Target, a four helix bundle protein from Verrucomicrobiota: MSHHHFEELEVWKRSCRLSVEVLQLVEGMTLWALRDQIARSCISVPSNIAEGAERETDKEFRRFLNIAKGSAGELRTQLFIGTKAGYFDPEITKKLTTEAKEISNMIQGLSKTLKIPE

Starting binder, a 124-residue nanobody: QVQLQESGGGLVQPGGSLRLSCAASGFPFSKYAMSWVRQAPEKGLEWVSTITGLTGFTYYKDSVKGRFTVSRDNAKNTLYLQMNSLKPEDAAQYYCARVKLNYKSPSNVKIELRGQGTQVTVSS

Structure prediction before any mutation:
């Protein structure tokens, strides 16, 4: 298990910053179902990183990192759908999805550093 | 007191450069997206550029892409606009603004707060 607090993880910091900007971007949307889906997905990324880091084993940490990575994929998908449906400007969502992809890669990299006993 | 104060305007020849600054006070600067907007005489307010607060993502009006660079220093509560290759069409009063991004169009920002402006004049 990593013994560093999750607040020190760069992936947690970046996912929190991304979540704040995504929440601010979608705040005024009237398509509430899509807005709510995006909000849940973006917040779930740093939430699951933090949950996993608070668990006592690296096996548990990897499990929550996989959930966080899944949430990053959901966010990218929802932003793609909203863009193609005409709700979002493509330049804005390109920057957001690029950051979400980088976060997903960081989660994968962190997961690979974990030692899982046989 | 919440305040935005622009500086750095002036008279330049076409092709010249200027660097605008905007000092922010009275609010947590790093939390907010900031924009530069401009107004030429007898014209409406025109969006130029936006930079987000926490992630620092930048957006530009097409006509200034490659010539203008927006940046911020959150430690100094300062927004900047580096303007290169200035054209007569860029002459305007330039304003620093605290904004909310419009998810459908980055050019259609919602202005929450605006400074007094600084004049940029490009001699032909």
């Amino acid at each position: 298990m990593s013994h560093h607090h999750f607040e020190e993880l760069e992936v947690w910091k970046r996912s929190c910053r991304l979540s704040v900007e995504v929440l601010q971007l979608v705040e005024g949307m009237t398509l509430w179902a899509l807005r709510d889906q995006i909000a849940r997905s973006c917040i779930s990324v740093p939430s699951n990183i933090a949950e996993g880091a608070e668990r006592e084993t690296d096996k548990e940490f990897r499990r929550f990192l996989n959930i966080a990575k899944g949430s990053a994929g959901e966010l990218r998908t929802q932003l793609f759908i909203g863009t193609k449906a005409g709700y979002f400007d493509p330049e804005i969502t390109k920057k957001l999805t690029t950051e979400a992809k980088e976060i997903s890669n960081m989660i994968q990299g962190l997961s690979k550093t974990l030692k899982i006993p046989e | 007191q919440v305040q935005l104060q622009e500086s750095g305007g002036g008279l330049v020849q076409p092709g010249g450069s200027l660097r605008l600054s905007c000092a922010a006070s009275g609010f947590p600067f790093s939390k907010y997206a900031m924009s530069w907007v401009r107004q030429a005489p007898e014209k409406g307010l025109e969006w130029v550029s936006t930079i987000t607060g926490l992630t620092g993502f930048t957006y530009y009006k097409d006509s200034v892409k490659g010539r203008f660079t927006v940046s911020r220093d959150n430690a100094k509560n300062t927004l900047y606009l580096q303007m290169n290759s200035l054209k007569p069409e860029d002459a305007a009063q330039y304003y620093c603004a605290r904004v909310k991004l419009n998810y459908k169009s980055p050019s259609n920002v919602k202005i929450e707060l605006r400074g007094q402006g600084t004049q940029v004049t490009v001699s032909s």

The site lay mainly on two helical stretches of the target, R17 to E27 and E91 to E99, and on the loop carrying Y87, F88 and D89. The nanobody's CDR2 spanned both helices, with T52, L54 and T55 on the first and F57, T58 and Y59 on the second. Its CDR3 covered the target's loop and formed a salt bridge from K100 to target E27. Numbering runs sequentially along each chain and follows no antibody scheme.

All structures and binding outcomes here were computed, and none was measured. Each trial made an edit to the parent sequence, meaning the best design up to that point.

Trial 1 made the edit Y59T in CDR2, and in terms of predicted binding the variant was severely impaired. Y59 had rested against target E91, I92 and K95, where an aromatic ring can cover both a hydrophobic side chain and the carbon stems of charged ones. With threonine, the nanobody could not be placed reliably on the target. The short, branched side chain probably lacked the reach to cover this patch, and Y59 stayed.

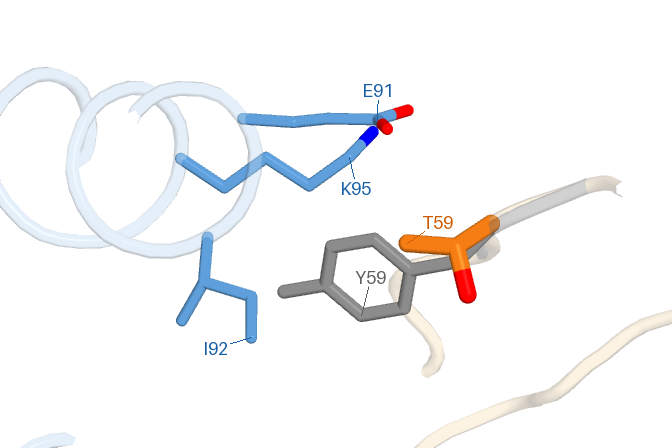
Y59T laid onto the parent's pose near target E91, I92 and K95, with the old side chain gray, the new one orange and the target's residues blue. Each close-up shows one of several predicted models, with close polar atoms joined by dashes; the discussion ignores those that don't recur across predictions.

Trial 2 tried Y59M, and against the parent sequence the variant was predicted to bind far more weakly. Methionine is longer and more hydrophobic than threonine, yet it too gave no dependable model of the complex. This suggested that a flexible, greasy chain could not stand in for a flat ring over target E91, I92 and K95. The edit was dropped.

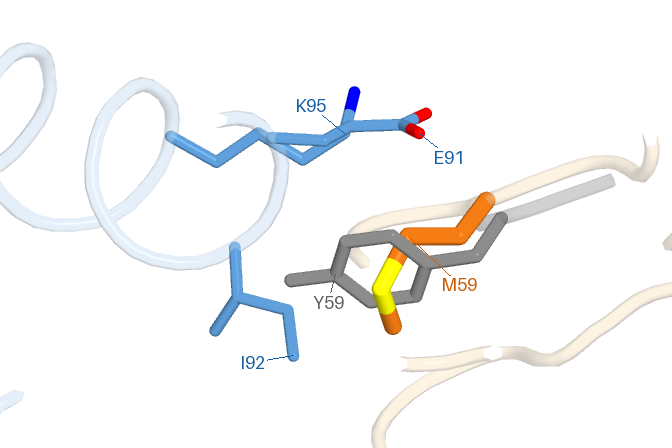
Y59M beside target E91, I92 and K95.

In trial 3, incorporating Y103G in CDR3 left predicted affinity about the same. The tyrosine side chain had lain against target L25, Y87 and F88, while its backbone hydrogen-bonded to the backbone of target D89. Glycine gave up the packing but kept that bond, which needs no side chain. The contacts did not explain why the loss cost so little, and the parent sequence stood.

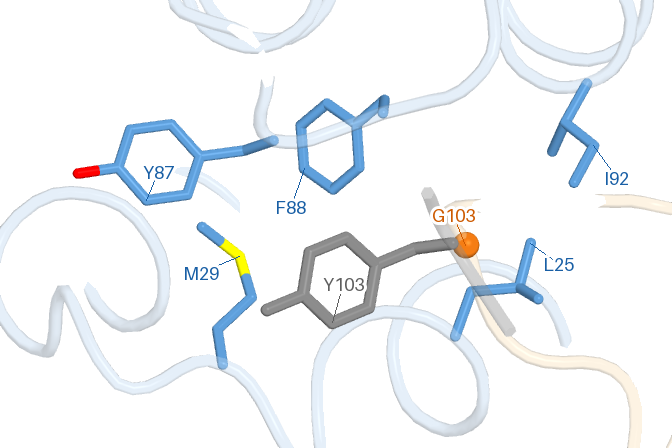
Y103G among target L25, M29, Y87, F88 and I92.

Trial 4 tested G53R in CDR2, and the computed verdict was reduced binding. G53 had only grazed target E21, but its neighbors T52, L54 and T55 all pressed on that helix. The arginine variant had no trustworthy placement, so there was no evidence of a salt bridge to the nearby glutamate. A large side chain may have crowded or reshaped this turn, and glycine was retained.

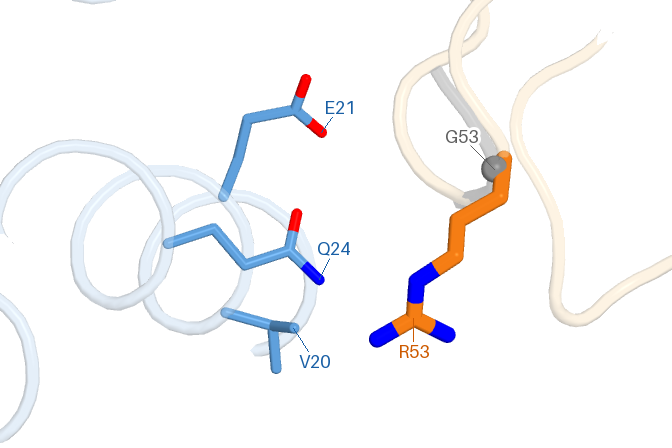
G53R near target V20, E21 and Q24.

With Y59S installed in trial 5, the nanobody was predicted to be a much inferior binder. Serine preserved a hydroxyl group but removed the ring that had covered target E91, I92 and K95, and the binding geometry again became uncertain. A hydroxyl held so close to the backbone seemed no substitute for that surface. The starting design remained the parent sequence.

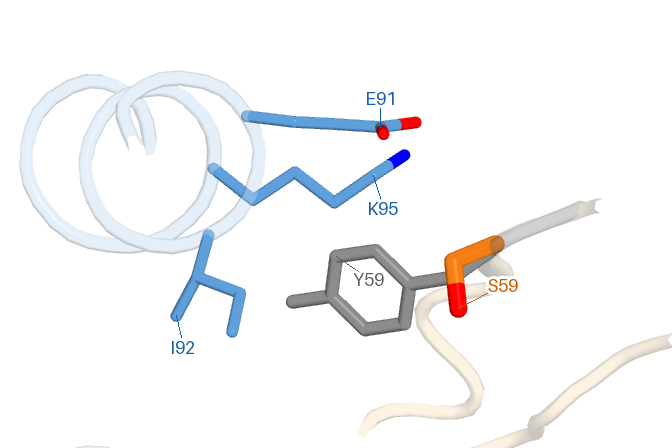
Y59S laid onto the parent's pose, with target E91, I92 and K95.

In trial 6, the K31L change in CDR1 greatly helped predicted binding. K31 had made only glancing contact with target Q24, whereas L31 formed a hydrogen bond to it through the binder's backbone. Leucine's side chain cannot make such a bond, so its effect was probably indirect: replacing a long, charged residue may have let CDR1 settle against the helix. K31L was carried into the parent sequence.

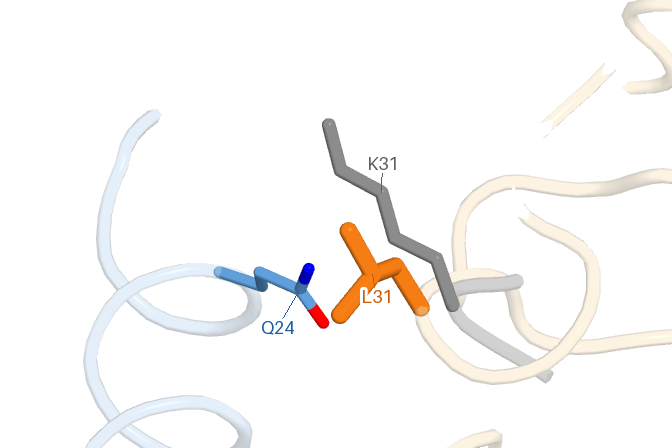
K31L next to target Q24.

Trial 7 introduced F57V in CDR2, and modelled binding was badly impaired. F57 had lain across target K95, L96 and E99, meeting a leucine flanked by long, charged side chains. With valine, no reliable arrangement of the complex emerged. Both residues are hydrophobic, so the likely loss was the ring's reach and breadth, and F57 was kept.

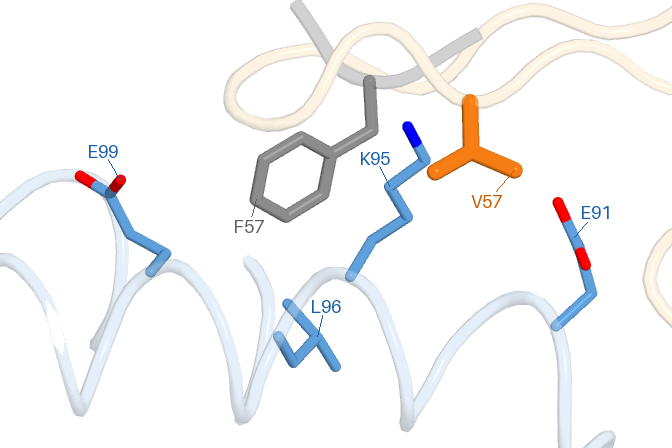
F57V with target E91, K95, L96 and E99.

Trial 8 made G53S, and compared with the parent sequence the variant was expected to bind more weakly. Where glycine had merely brushed target E21, serine gained a backbone hydrogen bond to it, so an added bond did not guarantee a better design. Taken with G53R, the result suggested that this turn needed glycine's small size or backbone freedom. The edit was set aside.

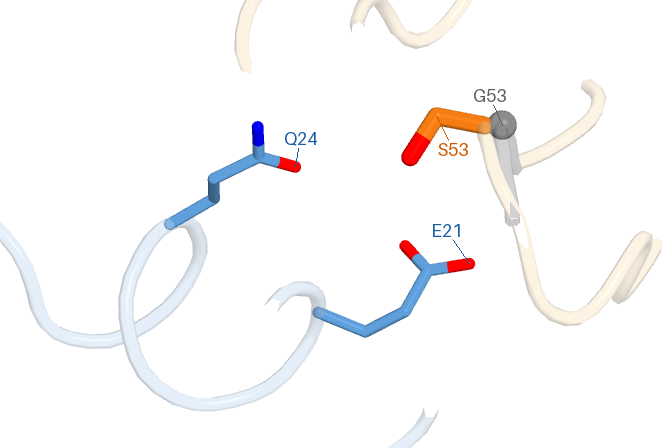
G53S beside target E21 and Q24.

In trial 9, incorporating Y103G, now alongside L31, sharply reduced predicted affinity. In this parent sequence Y103 touched target M29 as well as L25, Y87 and F88, and glycine retained only the backbone bond to target D89. The same edit had been neutral in trial 3. Perhaps the side chain mattered more once L31 had adjusted the fit; in any case, a tolerance seen in one background did not transfer to another. Glycine was not adopted.

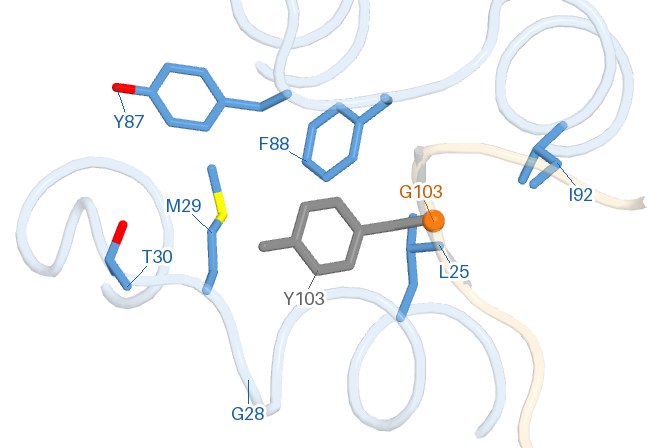
Y103G in the L31 background, with target residues including L25, M29, Y87 and F88.

Trial 10 tested Y103P, and the predicted verdict was improved binding. Proline no longer reached target M29 or Y87, but it still sat against L25 and F88 and kept the backbone bond to D89. Meanwhile, binder K104 came into contact with target Y87. Unlike glycine, proline offers a hydrophobic ring and restricts the backbone, so it may have held CDR3 in a suitable shape while preserving enough packing. Y103P joined K31L in the parent sequence.

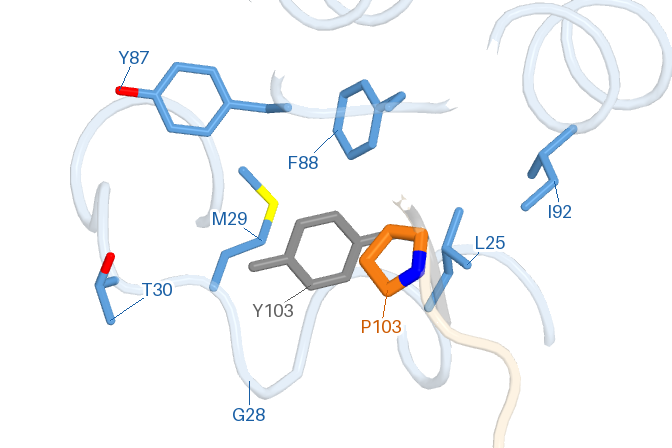
Y103P with target residues including L25, M29, Y87 and F88.

With P106I installed in CDR3 in trial 11, the nanobody was modelled as a superior binder. P106 had leaned on target D89 and I92, and isoleucine kept those contacts while adding a backbone hydrogen bond to D89. Proline has no amide hydrogen to donate, so replacing it plausibly supplied a partner for the aspartate. The residue type that suited position 103 thus seemed a limitation at 106. P106I was carried forward.

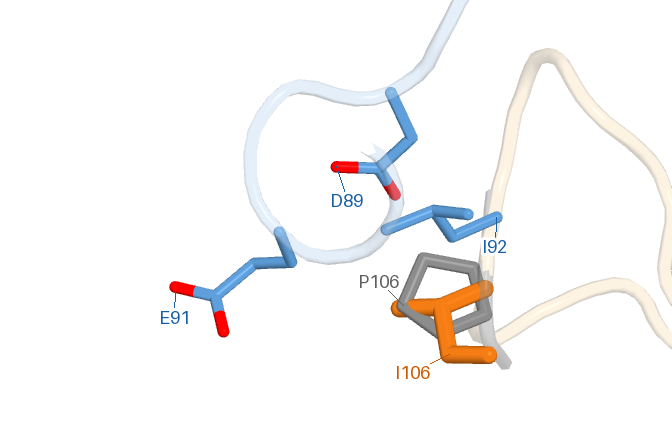
P106I near target D89, E91 and I92.

In trial 12, the T58Q change in CDR2 was roughly neutral for predicted binding. Threonine and glutamine both hydrogen-bonded to target K95 through the binder's main chain, which probably explained why the side chain made little difference. The parent sequence kept T58.

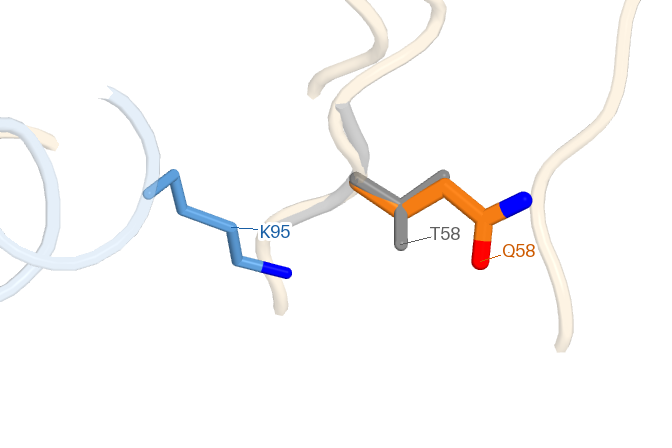
T58Q next to target K95.

Trial 13 made Y59Q, and computed binding was heavily impaired. In this parent sequence Y59 rested on target I92 and K95. Glutamine left both, instead touching target E91 and hydrogen-bonding to its backbone, while binder I106 also picked up E91. These new contacts apparently could not repay the loss of the ring's packing, and the edit was discarded.

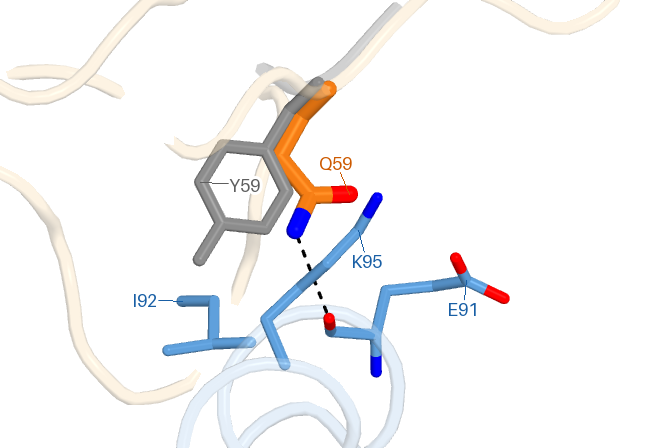
Y59Q with target E91, I92 and K95.

Trial 14 tried I106V, and the variant and the parent sequence were predicted to bind about equally. Valine preserved the backbone bond to target D89 and the packing against D89 and I92, and it also touched E91. Elsewhere, the salt bridge from binder K100 to target E27 was lost. These changes may have offset each other, or each may have been minor. I106 stayed.

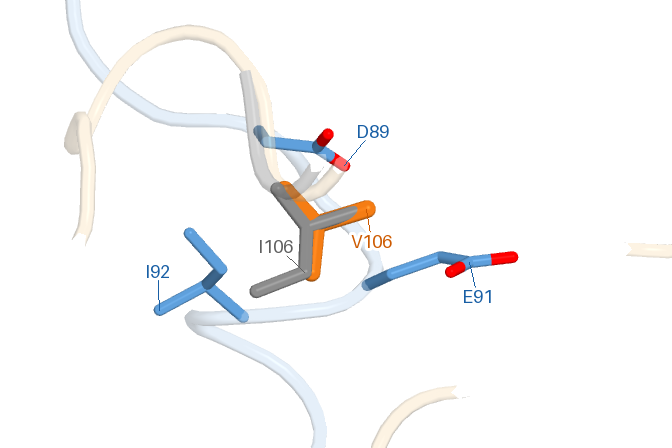
I106V beside target D89, E91 and I92.

In trial 15, incorporating Y59F did not appreciably alter predicted affinity. Phenylalanine covered target I92 and K95 as tyrosine had, and also reached E91. Since threonine, methionine, serine and glutamine had all fared far worse here, the ring appeared to be the important feature and the hydroxyl dispensable. With no clear gain, Y59 was retained.

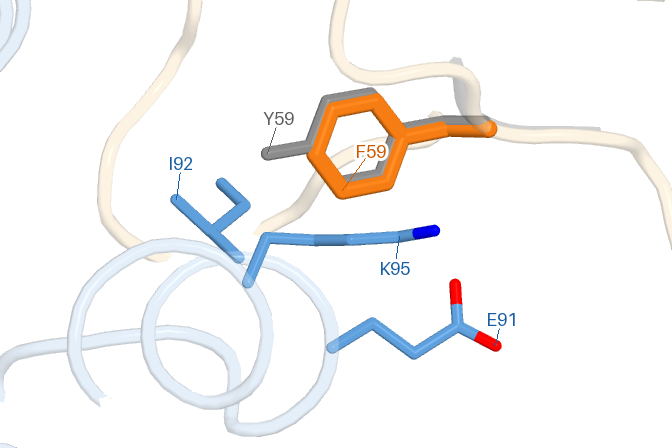
Y59F near target E91, I92 and K95.

Trial 16 tested T58K, and the modelled verdict was essentially unchanged binding. The main-chain hydrogen bond to target K95 persisted, even though the edit put one lysine near another. As with T58Q, the side chain seemed to contribute little, and the edit was not kept.

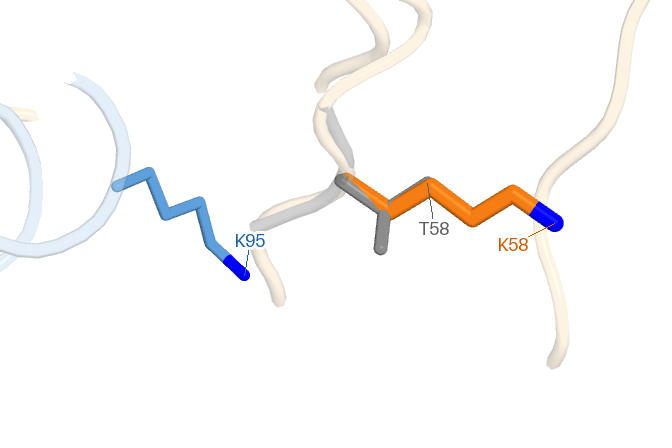
T58K beside target K95.

The best design overall came from trial 11. It carried K31L, Y103P and P106I, had a confidently modelled interface, and was predicted to bind far better than the start.

Final binder: QVQLQESGGGLVQPGGSLRLSCAASGFPFSLYAMSWVRQAPEKGLEWVSTITGLTGFTYYKDSVKGRFTVSRDNAKNTLYLQMNSLKPEDAAQYYCARVKLNPKSISNVKIELRGQGTQVTVSS

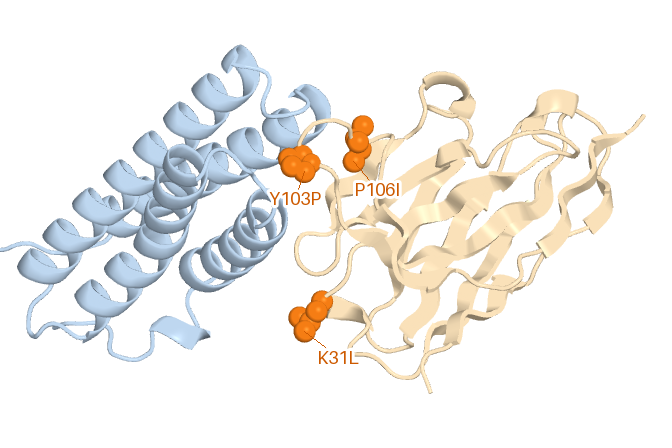
The whole final complex, with the target pale blue, the binder pale orange and the side chains changed by K31L, Y103P and P106I as orange spheres.

Against this target, the predictions favored aromatic rings at binder positions 57 and 59, covering the helix that bears target I92, K95, L96 and E99. Phenylalanine served at 57, and either tyrosine or phenylalanine at 59. Along the other helix, they favored leucine over lysine at binder position 31, near target Q24, and glycine at 53, amid the CDR2 residues resting on target R17, V20 and E21. In CDR3 they favored proline at 103, against target L25 and F88, and isoleucine or valine at 106, against target I92, with both positions hydrogen-bonding to target D89 through their backbones. Binder position 58 also worked through its backbone and accepted threonine, glutamine or lysine. The edits to avoid, by these predictions, were those that removed the ring at 57 or 59, added a side chain at 53, or cut position 103 down to glycine once L31 was present.